Mutations in a minibinder against Saccharothrix immunity protein 35

An exposed β-strand poses a double chemical problem: a partner has to satisfy its backbone hydrogen bonds while accommodating the side chains around it. On immunity protein 35 of a Saccharothrix polymorphic toxin system, the site combined such a strand with a neighboring helix and mixed hydrophobic residues with charged ones. All structures and binding outcomes here were computed by prediction, and none was measured experimentally.

Target sequence: MTATLADEVPEPGGSTSFAEAEFEALIQGILKEDPPRLFAIVEEYGEREDAHVGAWGLAFSDHAEVITTEGTLRVGTQSADSALRFFKAPNITPRVVWADGLDDTWSGVTR

Starting binder: STRIRIRIDQNGDKVRVYIRNLSTGKEKYLPFEFTKEELDEIFEHGSMRDVVIELAKKNGFLN

The binder had 63 residues, so every residue numbered higher below belongs to the target. At the start, I6, I8 and Q10 in its first strand paired backbone to backbone with target T72, R74 and G76, while its helical residues F43 and M48 rested against target F86. Each mutant was compared with the parent sequence, meaning the best design up to that point.

1. The mutant combining I6->L, I8->V and D40->P scored below the parent sequence. In the strand, I6 had touched target L73, and I8 had nestled among L73, V75 and F86. No reliable binding arrangement emerged for the mutant. Reshaped hydrophobic contacts or a proline in the first helix could have been responsible.

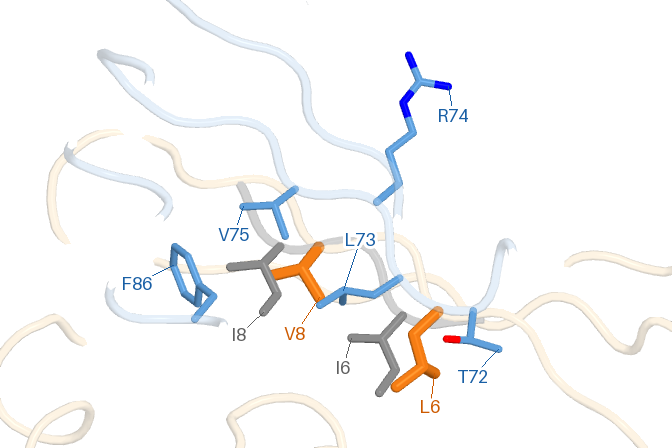
Binder I8->V and I6->L beside target L73, V75 and F86, with old side chains gray, new ones orange and target residues blue. Each close-up shows one of several predicted models, with close polar atoms joined by dashes; the discussion ignores those that don't recur across predictions.

2. D40->W underperformed in silico. D40, in the first helix, had made no consistent contact with the target, yet replacing it with a bulky aromatic left the binder's placement uncertain. The contacts did not explain the loss.

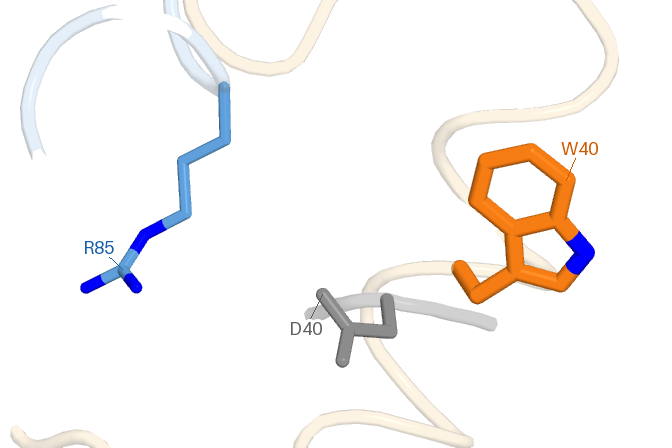
Binder D40->W near target R85.

3. With R7->E, predicted affinity was higher. This strand arginine had formed a salt bridge with target E65 but also lay against the positively charged target R74. Glutamate kept the packing on R74 and formed a salt bridge with it, probably turning repulsion into attraction. Nearby, binder R3 gained a hydrogen bond to the target E70 backbone, and R5 traded its hydrogen bond to G71 for packing on G71 and L73. This mutant became the parent sequence.

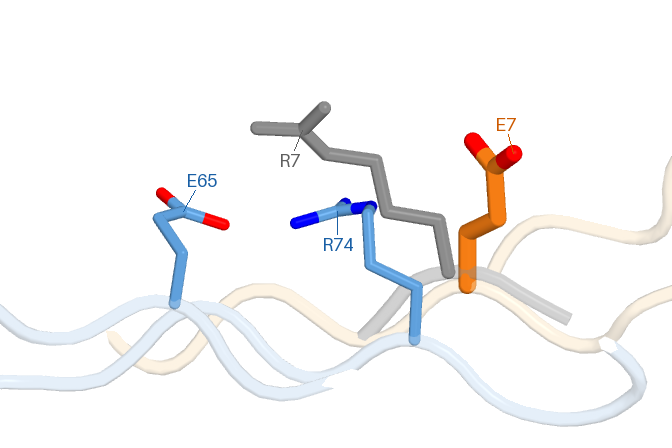
Binder R7->E with target E65 and R74.

4. Together, R5->M and I8->M came out far behind in the prediction. Binder R5 had lain along target G71, T72 and L73, and I8 against L73, V75 and F86. The mutant could not be placed with confidence. Methionine removed a charge at one position and a strand-favoring β-branched side chain at the other, and either might have mattered.

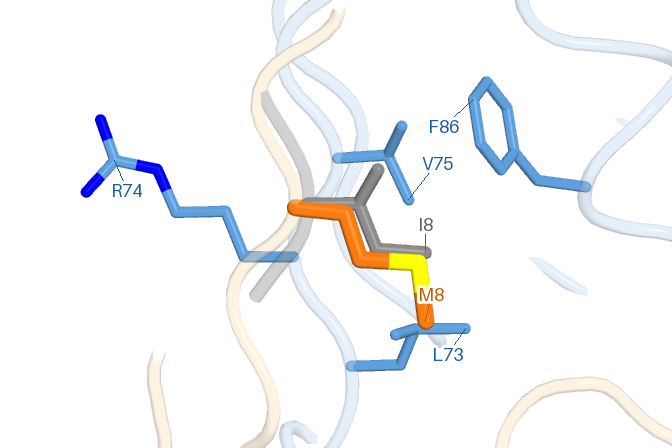
Binder I8->M among target L73, R74, V75 and F86.

5. R3->N, R5->E and S47->D were predicted to diminish binding sharply. Loop residue R3 had bonded to the target E70 backbone, R5 had covered G71 through L73, and loop residue S47 had only grazed K88 through P90. No dependable complex was obtained. Losing two positive charges and adding an acid near E70 may have been unfavorable, although no mutation was isolated.

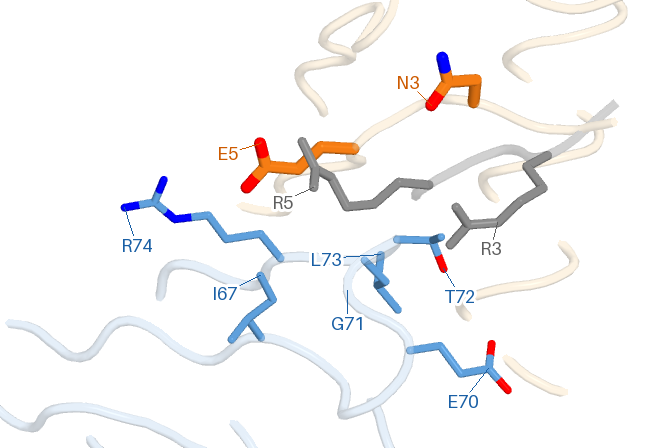
Binder R5->E and R3->N beside target E70, G71, T72 and L73.

6. The mutant carrying D9->R, G46->Q and R49->M outperformed the parent sequence in silico. Strand position 9 switched its salt bridge from target R74 to E65 and packed against G76, though it now put a positive charge near R74. Q46 in a loop and M49 in the second helix remained peripheral. Elsewhere, the binder's G12 backbone bonded to target Q78, D40 formed a salt bridge with K88, and F43 reached K88, while R3 lost its hydrogen bond and R5 some packing. Credit could not be divided, and all three mutations were carried forward.

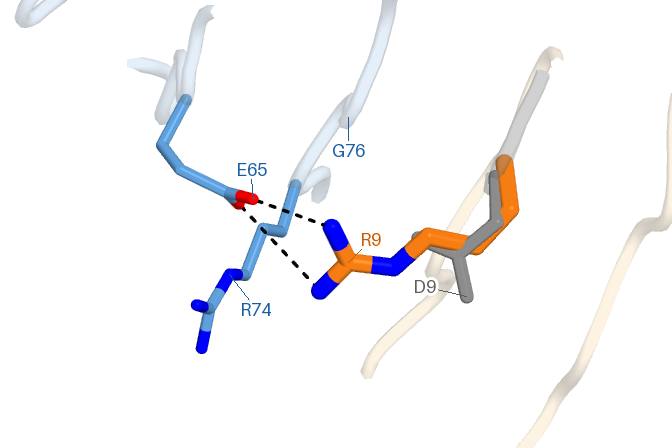
Binder D9->R with target E65, R74 and G76.

7. I6->F was predicted to boost binding. Phenylalanine retained the backbone bonds to target T72 and R74 but gave up isoleucine's packing on L73. Its neighbor R5 gained packing on target G71, T72 and L73, so the benefit may have been indirect, through better seating of this end of the strand. F6 joined the parent sequence.

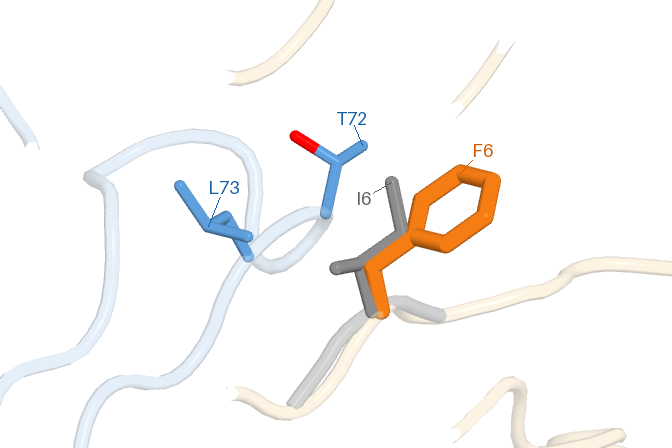
Binder I6->F beside target T72 and L73.

8. With I4->L, F6->W and L39->R, predicted affinity was much lower. Strand residue I4 had only brushed target T72, as helix residue L39 had brushed F86, whereas F6 took part in the strand pairing. The mutant's position on the target was unresolved. An oversized ring or a new charge beside hydrophobic F86 could have contributed.

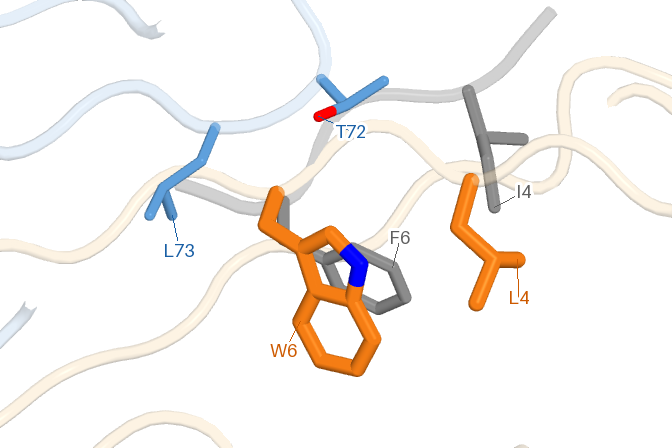
Binder F6->W and I4->L near target T72 and L73.

9. On its own, R3->N scored below the parent sequence. Neither residue held a steady target contact from this loop. However, binder R5 lost its packing on target G71 and L73, moved away from R74 and bonded to the G71 backbone, suggesting that position 3 influenced how R5 lay.

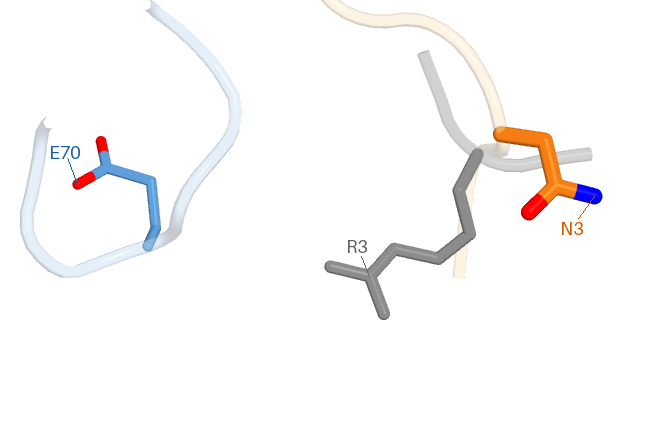
Binder R3->N near target E70.

10. R5->K underperformed by a wide margin in silico. Arginine had packed across target G71, T72 and L73 despite the like charge of nearby R74, while lysine merely skimmed G71 and T72. Because both are positive, arginine's longer reach and flat guanidinium group probably supplied what charge alone could not.

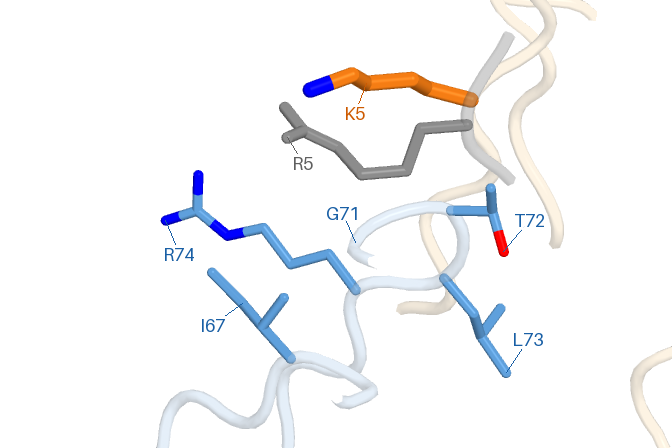
Binder R5->K with target G71, T72, L73 and R74.

11. The combination of R5->D, Q10->N and F32->L scored far below the parent sequence. Binder Q10 had paired with target G76 and leaned on T77 and F86, and loop residue F32 had no regular partner. The mutant gave no trustworthy complex. Loss of R5's packing was a plausible cause, given the lysine result, but the three effects were not separated.

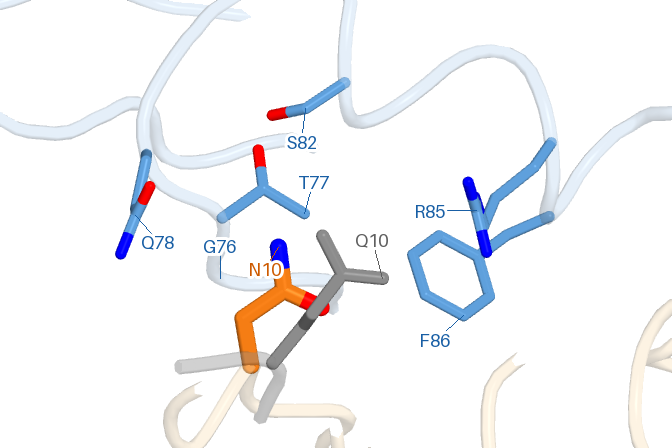
Binder Q10->N near target G76, T77 and F86.

12. F6->L was predicted to diminish binding greatly. Leucine preserved the backbone bonds to target T72 and R74, and binder M49 even gained packing on T72. These contacts left the preference for phenylalanine unexplained.

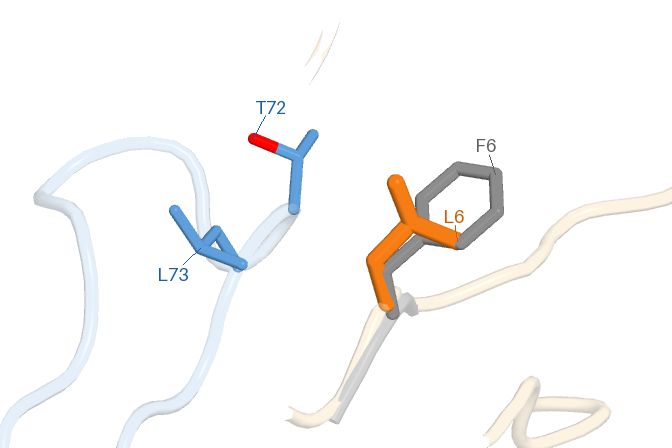
Binder F6->L beside target T72 and L73.

13. The mutant with F6->Q, R9->Y and H45->L fell far behind in the prediction. Binder F6 had paired with the target strand, R9 had bridged to E65, and H45 in the first helix had scarcely reached P90. No convincing bound arrangement remained. Losing the ring at position 6 or the charge at position 9 might have accounted for it.

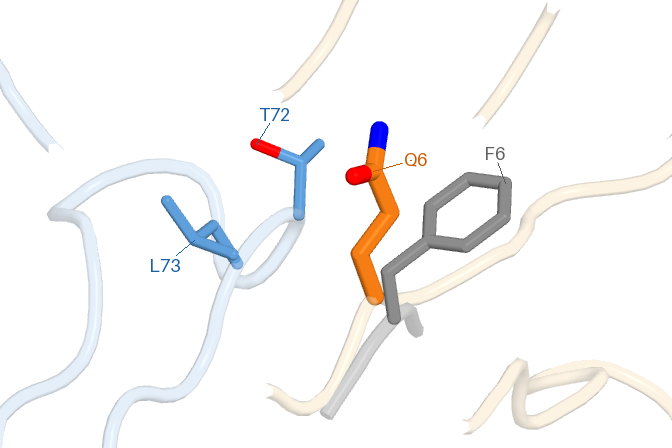
Binder F6->Q with target T72 and L73.

14. Predicted affinity was far lower after D40->M. In this parent sequence, D40 formed a salt bridge with target K88. Methionine found no lasting contact, and binder K36 also lost its packing on target R85. The carboxylate had probably helped hold the first helix against this basic patch.

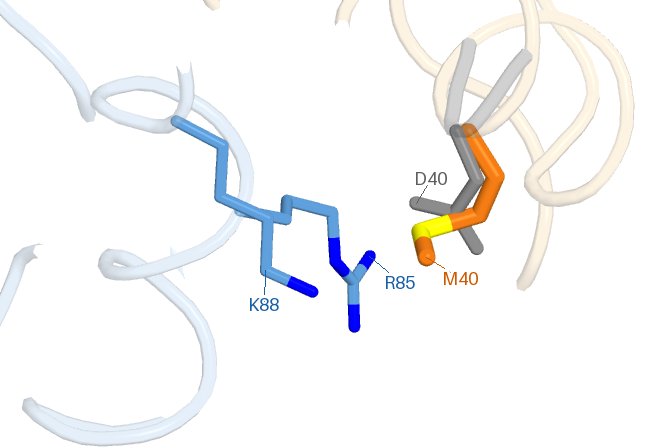
Binder D40->M near target R85 and K88.

15. F6->Y paired with E7->Q underperformed heavily in silico. Tyrosine kept the backbone pairing and added packing on target L73, but glutamine hardly met R74, against which E7 had rested. Binder R5 also lost its packing on G71, T72 and L73. Either the added hydroxyl or the missing negative charge could have unsettled the strand.

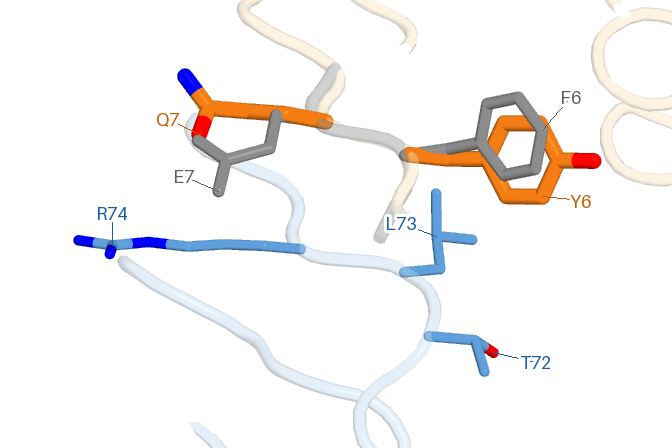
Binder F6->Y and E7->Q with target T72, L73 and R74.

16. L39->V scored far below the parent sequence. Leucine had made only glancing contact with target F86, whereas valine packed on both R85 and F86, so the contacts offered no explanation. Valine is less suited to helices and may have disturbed the binder's own structure.

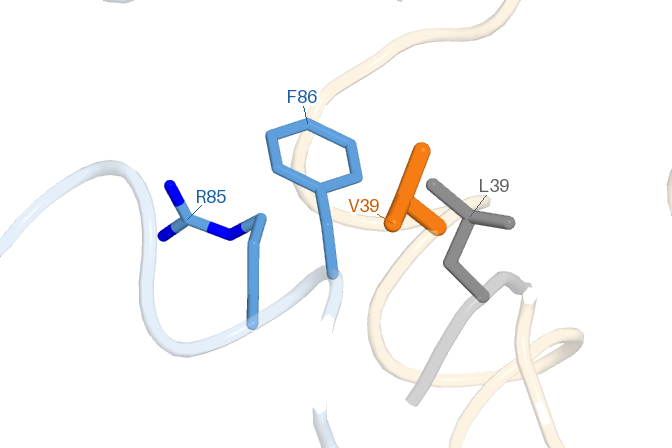
Binder L39->V beside target R85 and F86.

17. Q10->N with K36->L came out ahead in the prediction. The shorter amide at strand position 10 kept the backbone bond to target G76 and the packing on T77 and F86, and added a hydrogen bond to T77. In the first helix, leucine preserved the packing on target R85 without lysine's like charge. Either mutation or both could have helped, and both were kept.

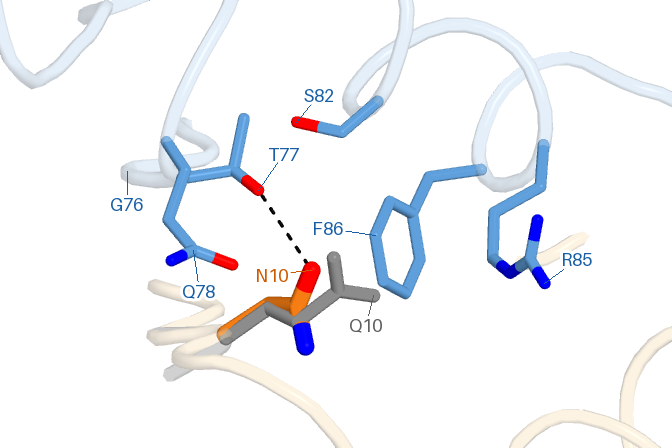
Binder Q10->N near target G76, T77 and F86.

The last mutant was the best design overall and scored far above the start in the prediction. It carried I6->F, R7->E, D9->R, Q10->N, K36->L, G46->Q and R49->M.

Final binder: STRIRFEIRNNGDKVRVYIRNLSTGKEKYLPFEFTLEELDEIFEHQSMMDVVIELAKKNGFLN

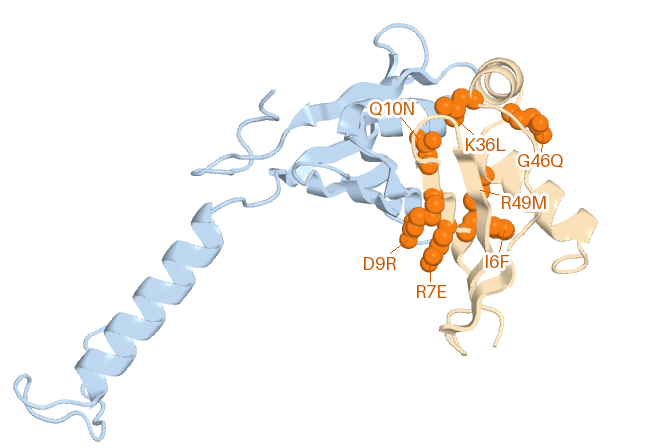
The whole final complex, with the target pale blue, the binder pale orange and side chains that differ from the start as orange spheres.

The predictions favored a binder strand paired through positions 6, 8 and 10 with target T72, R74 and G76. Arginine was preferred at position 5, lying across target G71 through L73, and phenylalanine at 6. Glutamate beat arginine at 7, near target R74, while arginine at 9 and asparagine at 10 were supported only in combinations. Neither E7 nor R9 was among the final design's main contacts.

Hydrophobic I8, V15, F43 and M48 covered target F86, although none was tested alone. Facing target R85 and K88, the predictions favored aspartate at 40 and, less certainly, uncharged leucine at 36. They argued against removing that acid or replacing R3, and against the seemingly conservative mutations R5->K, F6->L and L39->V.